# Exploring a minibinder for peptide deformylase, one mutation at a time

The target is peptide deformylase.

Target sequence: MAIRQIRVVPDPVLRTACEPVETITPAVHQLVTDLLDTVNDPGRAGLSANQIGVSLRVFSYNIGGKLGYVINPIIVETSGEQYGEEGCLSVPNLWYPTRRADYAKVKGINLQGKEITLEGKGLMGRMLQHECDHLDGHVYLDRLEKDARRQAMRQLRSR

Starting binder sequence: QLPPFLSNFGRPIIYEYIKELEEISGKKISFEKVVEELAKKEPKNNQDFIDYLKKVLDKLVNQ

Computed backbone of the complex, before any changes:
């Protein structure tokens, strides 16, 4: 069990698409444990493996006090729209209104290799899209409208 | 100083709970007052944070 150090921009691991998990090994079990422990800190809703330095397609989540994880997640459905503040452990101390689909549905597998489905609207939908973006090497700033994205990138450079 | 629970989705979480309570109660709830009250304690984990947030909201809506 370990609460892992969060990688922050401009760490290259955040810009590299993560690899699928091909085999559920003891290392994958440990990764899931670490992701669950780390996402359990106050105010955290989701955490992707590359945010703790592991370039595998796994994320954990904590919505409404319920902890979970998914391996090899794929968004299979989105609908609706939402627009609200989003932040990220890997982009500290910045929050921007970010447009997302309202509803998202994700399929993946658990540690037993069985298919699982995660879905929801609002915060759940936002988290699902946010974490799947991370696994593709994106941060939420990539989703901002042109002017806001430019402003956000200027703030990051001035750090 | 920004409280640690605001990182990541802390702000969206607080906004969601405020919105829910405003819809039920018909009252307006100040985000800034919620954060001010939340900052008085350090939650141990995310469930503790959610539980504490609910207590703060109940206090503010009931005076």
């Amino acid at each position: 069990m370990a609460i892992r150090q969060i990688r922050v921009v401009p760490d290259p691991v955040l810009r590299t698409a993560c690899e699928p998990v091909e085999t559920i090994t003891p290392a994958v079990h440990q990764l899931v444990t670490d992701l669950l422990d780390t996402v359990n800190d106050p105010g955290r809703a989701g955490l992707s493996a590359n945010q703790i330095g592991v370039s595998l397609r796994v994320f954990s989540y904590n919505i409404g006090g319920k902890l979970g994880y998914v391996i090899n997640p794929i968004i299979v459905e989105t609908s609706g729209e939402q627009y609200g503040e989003e932040g990220c452990l890997s982009v500290p101390n910045l929050w921007y209104p970010t447009r997302r689909a309202d509803y998202a549905k994700v399929k993946g597998i658990n540690l037993q290799g069985k298919e699982i489905t995660l879905e929801g609207k609002g915060l759940m939908g936002r988290m699902l899209q946010h974490e799947c973006d991370h696994l593709d090497g994106h941060v939420y700033l990539d989703r901002l409208e042109k002017d806001a994205r430019r402003q956000a990138m200027r703030q990051l450079r001035s750090r | 100083q920004l409280p640690p629970f605001l990182s990541n989705f802390g702000r969206p979480i607080i906004y969601e709970y405020i919105k829910e309570l405003e819809e039920i109660s018909g009252k307006k709830i100040s985000f800034e007052k919620v954060v001010e009250e939340l900052a008085k304690k350090e939650p141990k984990n995310n469930q503790d944070f959610i539980d504490y947030l609910k207590k703060v909201l109940d206090k503010l809506v009931n005076q």

Every structure and binding outcome described here is a computer prediction, with no laboratory measurement behind it.

## Trial 1: R11A

R11, in the binder's first helix, forms a salt bridge with the target's E85 and rests against the target's W95. R11A cuts its side chain down to a methyl group.

Predicted affinity falls sharply, so the starting design remains the reference, the best design so far and the basis for the next mutation. The variant cannot be placed reliably on the target, leaving no new contacts to inspect. Losing both the positive charge and the reach to W95 is the likely cause.

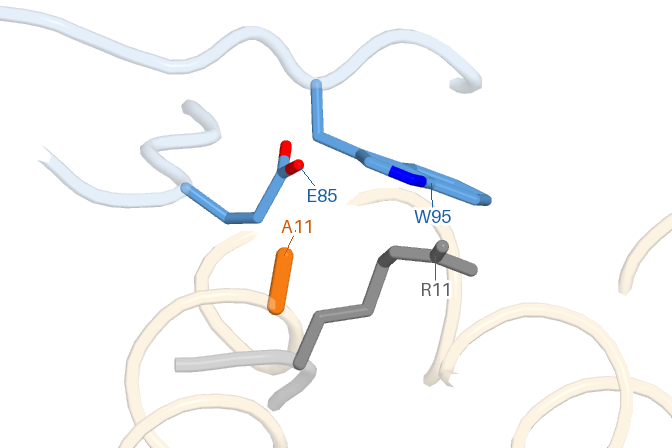
R11A is shown with the old side chain in gray, the new one in orange, and target residues E85 and W95 in blue. Here and below, any dashes link polar atoms that lie close in one sampled model; the discussion ignores those that don't recur across predictions.

## Trial 2: N8Y

The binder's N8 sits in the loop before the first helix, touching the target's R44 and L89 and hydrogen bonding to the backbone of its A45. N8Y introduces a large aromatic ring.

The variant ranks far worse than the reference. No convincing bound arrangement emerges, so the reason is uncertain, but tyrosine may be too bulky for this spot.

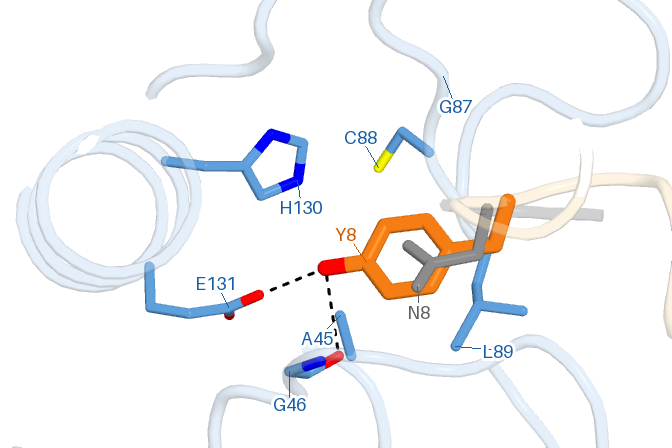
N8Y is shown among target residues including A45, C88, L89 and H130.

## Trial 3: N8G

N8G removes the same binder side chain altogether, taking away the amide that lies by the target's R44, A45 and L89.

Predicted binding is greatly improved, and this variant becomes the reference. The backbone of G8 hydrogen bonds to the target's W95, taking over that role from the binder's L6. Elsewhere, binder N46 gains a bond to the backbone of target R44, while binder F9 loses its backbone bond to target G43. Glycine needs little room and adopts backbone angles that are difficult for other residues, so it probably lets the loop settle more comfortably. That would also fit the tyrosine result.

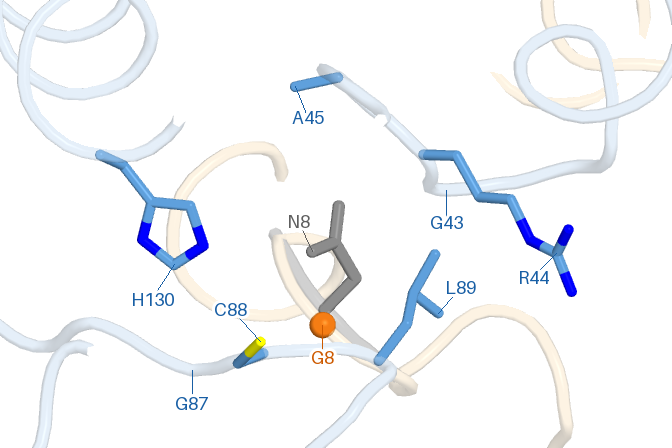
N8G appears with nearby target residues, including R44, A45 and L89.

## Trial 4: R11Y

With G8 in place, the binder's R11 still pairs with target E85 and leans on target W95. R11Y exchanges it for a side chain that is large but neutral.

This design scores far below the reference. Tyrosine keeps contact with W95, but the salt bridge is gone. Covering the tryptophan is apparently no substitute for pairing with the glutamate.

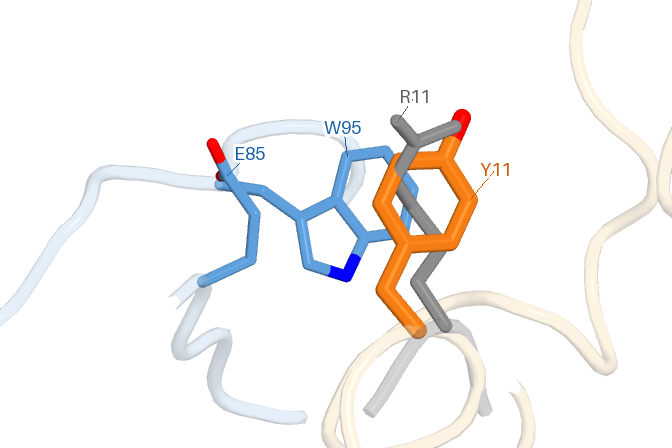
R11Y is shown beside the target's E85 and W95.

## Trial 5: N46I

N46, in the binder's third helix, touches the target's N40, P42 and N62. It hydrogen bonds to N62 and to the target backbone at N40, G43 and R44. N46I substitutes a branched hydrocarbon of similar size.

The mutation is predicted to be severely damaging. Isoleucine touches the same neighbors but makes none of the hydrogen bonds, and contacts around the binder's N-terminal loop shift too. A nonpolar side chain here probably covers polar backbone groups without offering them a partner.

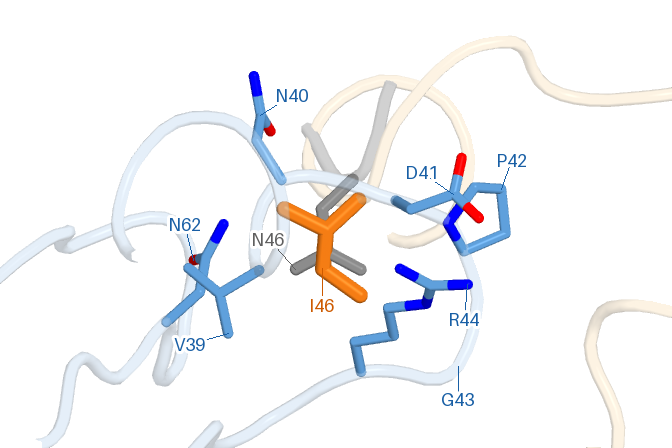
N46I is drawn with the target's V39 through R44 and N62.

## Trial 6: Q47Y

Next along the binder's third helix, Q47 only grazes the target's G65. Q47Y replaces its amide with an aromatic ring.

Predicted binding is essentially unchanged, and the reference keeps Q47. The tyrosine finds no lasting contact with the target, which suggests that this position contributes little despite being next to N46.

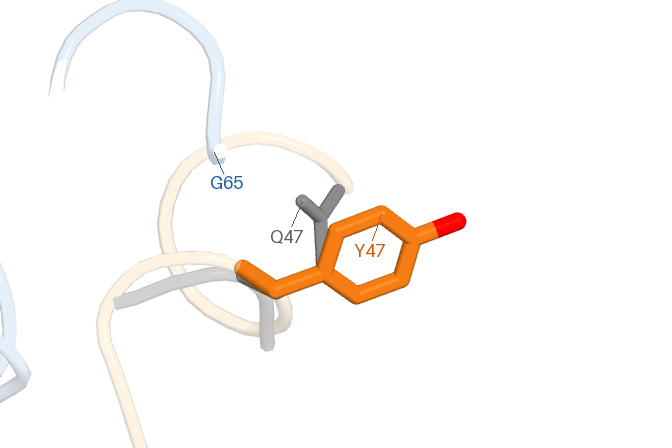
Q47Y is shown with the target's G65.

## Trial 7: F5I

F5, in the binder's N-terminal loop, lies against the target's P42. F5I keeps the position hydrophobic while trading the ring for a shorter, branched side chain.

Predicted affinity falls steeply. Isoleucine makes only glancing contact with target P42 and G43. Binder L6 takes back the bond to target W95 from G8, and binder N46 loses its bond to target R44. Aromatic rings stack well on proline, and that fit may help hold the whole loop in place.

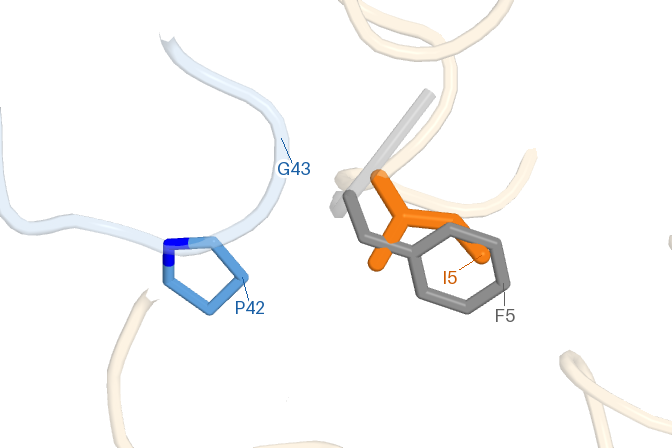
F5I appears next to the target's P42 and G43.

## Trial 8: S7Q

S7, in the same binder loop, just brushes the target's G43, L89 and W95. S7Q puts a longer polar side chain there.

The variant ranks better and becomes the reference, now carrying both N8G and S7Q. Glutamine rests on the target's P92 and hydrogen bonds to both the backbone and the side chain of its N93, although binder N46 loses its bond to target N62. The extra length likely brings an amide to partners that serine cannot reach.

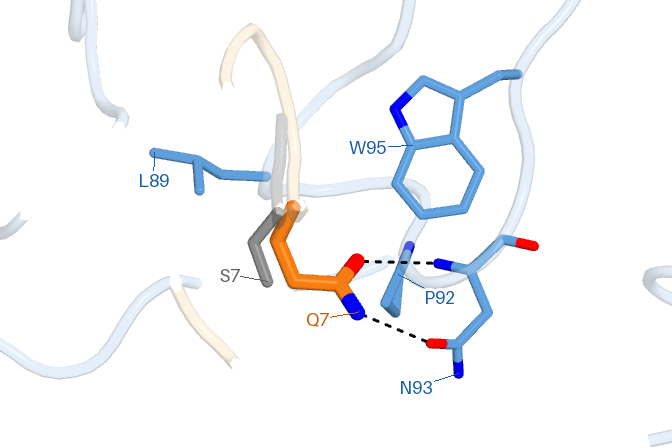
S7Q is shown with the target's L89, P92, N93 and W95.

## Trial 9: R11L

The binder's R11 retains its salt bridge to target E85 and its contact with target W95 in the new reference. R11L offers them a medium-sized aliphatic side chain.

Predicted binding is strongly reduced. Leucine touches W95 but cannot pair with E85, and the binder's L2, L6 and N46 each give up some packing. As with alanine and tyrosine, the missing charge is the simplest explanation.

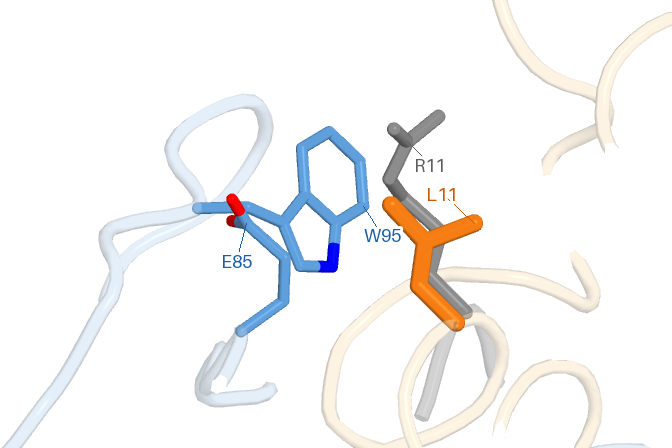
R11L is drawn alongside the target's E85 and W95.

## Trial 10: N46L

The binder's N46 now hydrogen bonds to the target backbone at N40, G43 and R44, while touching N40, P42 and N62. N46L introduces leucine, which resembles asparagine in shape but is nonpolar.

The design scores far below the reference. Leucine still meets P42 and N62, but the position's hydrogen bonds vanish. Target G43 loses contact with binder F49 and regains its backbone bond with binder F9. Together with N46I, this points to a need for polar groups that shape alone cannot satisfy.

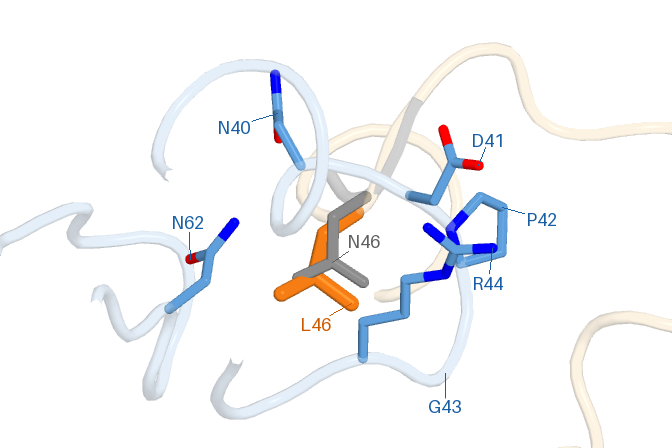
N46L is shown with the target's N40 through R44 and N62.

## Trial 11: I13Q

I13, in the binder's first helix, sits against the target's G43. I13Q makes this hydrophobic position polar.

The mutation is predicted to be tolerated, with no clear gain, so I13 stays. Glutamine hydrogen bonds to the backbone of G43 and touches target L123. Among other shifts, binder N46 trades its bond to target R44 for one to N62. The new interactions may only repay the cost of taking an amide out of water.

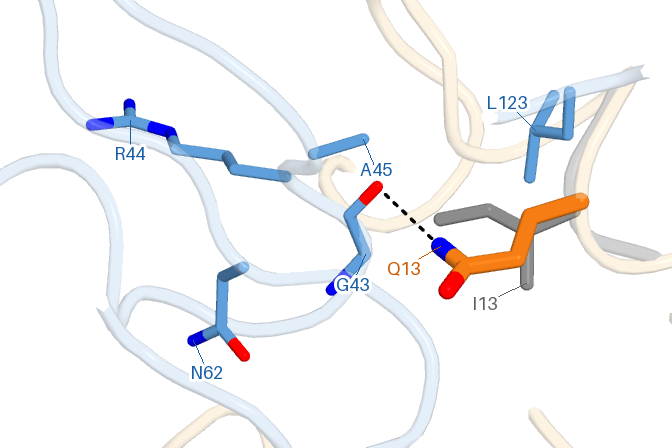
I13Q appears with target residues including G43, R44 and L123.

## Trial 12: L2H

Near the binder's N-terminus, L2 lies across the target's N93 and W95. L2H replaces it with a polar aromatic ring.

The variant ranks about level with the reference and is not carried forward. Histidine touches the same target residues, suggesting that this contact does not depend on a strongly hydrophobic side chain.

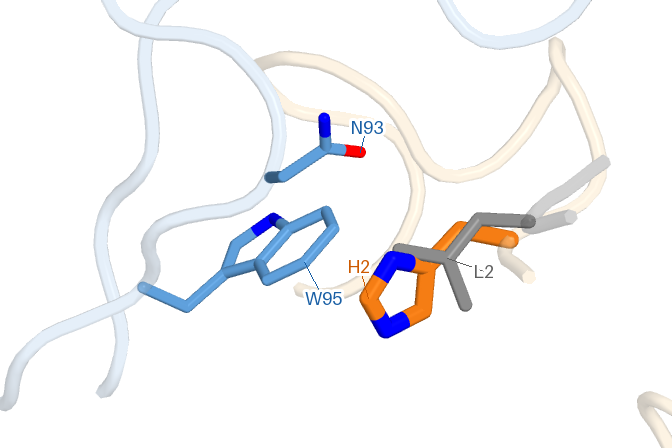
L2H is shown beside the target's N93 and W95.

## Trial 13: Q7V

The binder's Q7 contacts the target's P92 and hydrogen bonds to its N93. Q7V makes the side chain short, branched and nonpolar.

Predicted affinity falls. Valine nestles against target L89 and P92 but cannot make the bonds to N93. The added hydrophobic contact seems to be worth less than the polar interactions it replaces.

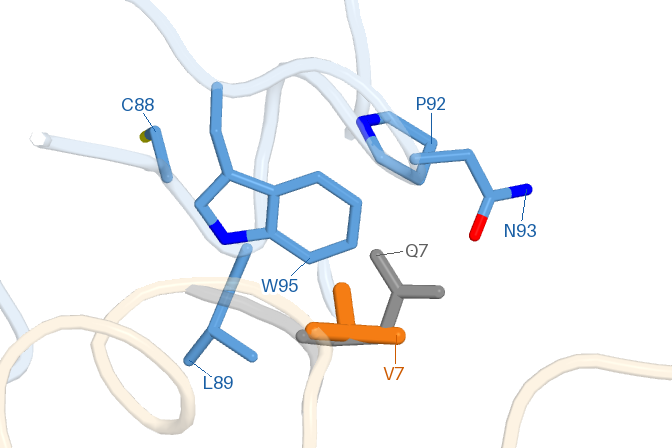
Q7V is drawn among target residues including L89, P92 and N93.

## Trial 14: Q7F

Q7F puts a large aromatic side chain at the same binder position, in place of the glutamine that reaches the target's P92 and N93.

This variant scores below the reference, so Q7 stays. Phenylalanine lies against target N93 and W95 without hydrogen bonding, and binder L2 loses its contact with N93. With small and large hydrophobic residues both falling short, glutamine's advantage probably comes from combining reach with polarity.

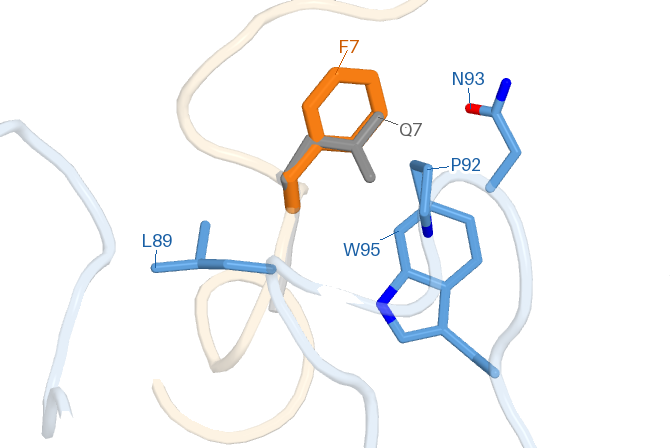
Q7F appears with the target's L89, P92, N93 and W95.

## Trial 15: R11Y

R11Y returns, this time in a binder that has Q7 as well as G8. The arginine it replaces still engages the target's E85 and W95.

Once again the mutation is predicted to be highly damaging. Tyrosine keeps only the W95 contact, while binder G8 loses its bond to W95 and binder L2 parts from target N93. The added grip of Q7 does not appear to make the salt bridge dispensable.

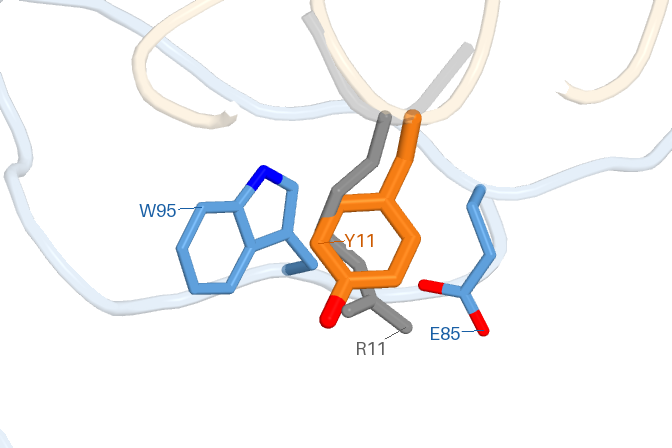
R11Y is pictured with the target's E85 and W95.

## Trial 16: L2N

L2N places a small amide at the binder position where leucine touches the target's N93 and W95.

Predicted affinity holds about steady, and the reference keeps L2. Asparagine hydrogen bonds to N93 and stays against W95. As with histidine, the result suggests that this end of the binder accepts varied chemistry.

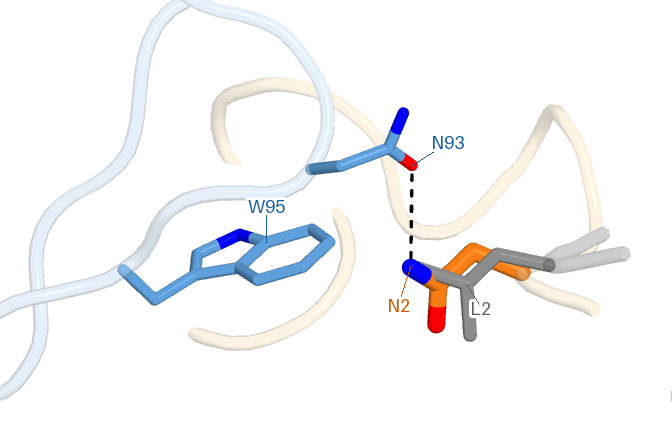
L2N is shown next to the target's N93 and W95.

## Trial 17: N46Q

The binder's N46 bonds to the target backbone at N40, G43 and R44 and also touches P42 and N62. N46Q keeps the amide and lengthens the side chain by one carbon.

Predicted binding is about the same, so N46 is retained. Glutamine preserves those hydrogen bonds and adds one to the backbone of target N62, though it no longer rests on P42. Set beside isoleucine and leucine, this suggests that the amide matters more than the exact length.

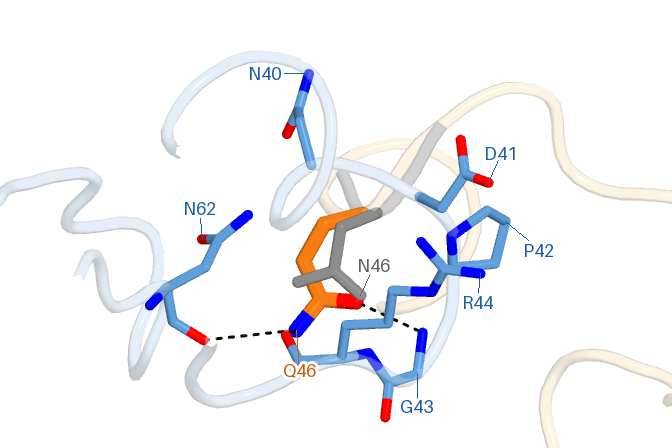
N46Q is drawn with the target's N40 through R44 and N62.

## The final design

The best design of the series carries S7Q and N8G. It ranks far better than the start, and its interface is predicted with confidence.

Final binder sequence: QLPPFLQGFGRPIIYEYIKELEEISGKKISFEKVVEELAKKEPKNNQDFIDYLKKVLDKLVNQ

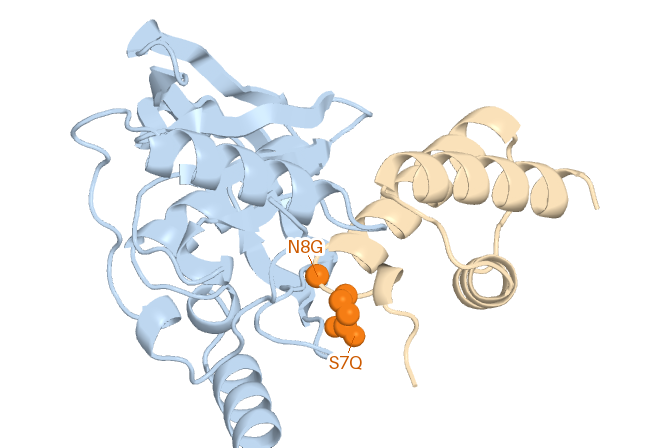
The final complex is shown with the target in pale blue, the binder in pale orange, and the side chains that differ from the start as orange spheres.

## What this target wants from a binder

The predictions favor well-placed polar groups on the binder's helices: arginine at position 11, to pair with target E85 while lying against W95, and an amide at position 46, either asparagine or glutamine, to bond with the target backbone around G43 and R44.

In the binder's N-terminal loop, they favor phenylalanine at position 5 against target P42, glutamine at position 7 reaching target N93, and glycine at position 8. Binder F9 also sits among the target's A45, E86, L123, R126, M127 and H130, while binder G10 and F49 meet target G43. These look like part of the core interface, although no trial tests them.

Binder positions 2, 13 and 47 tolerate the substitutions tried, without predicted benefit. The changes to avoid, by these predictions, are removing the charge at 11, putting a hydrophobic side chain at 7 or 46, adding bulk at 8, and exchanging the ring at 5 for a branched aliphatic side chain.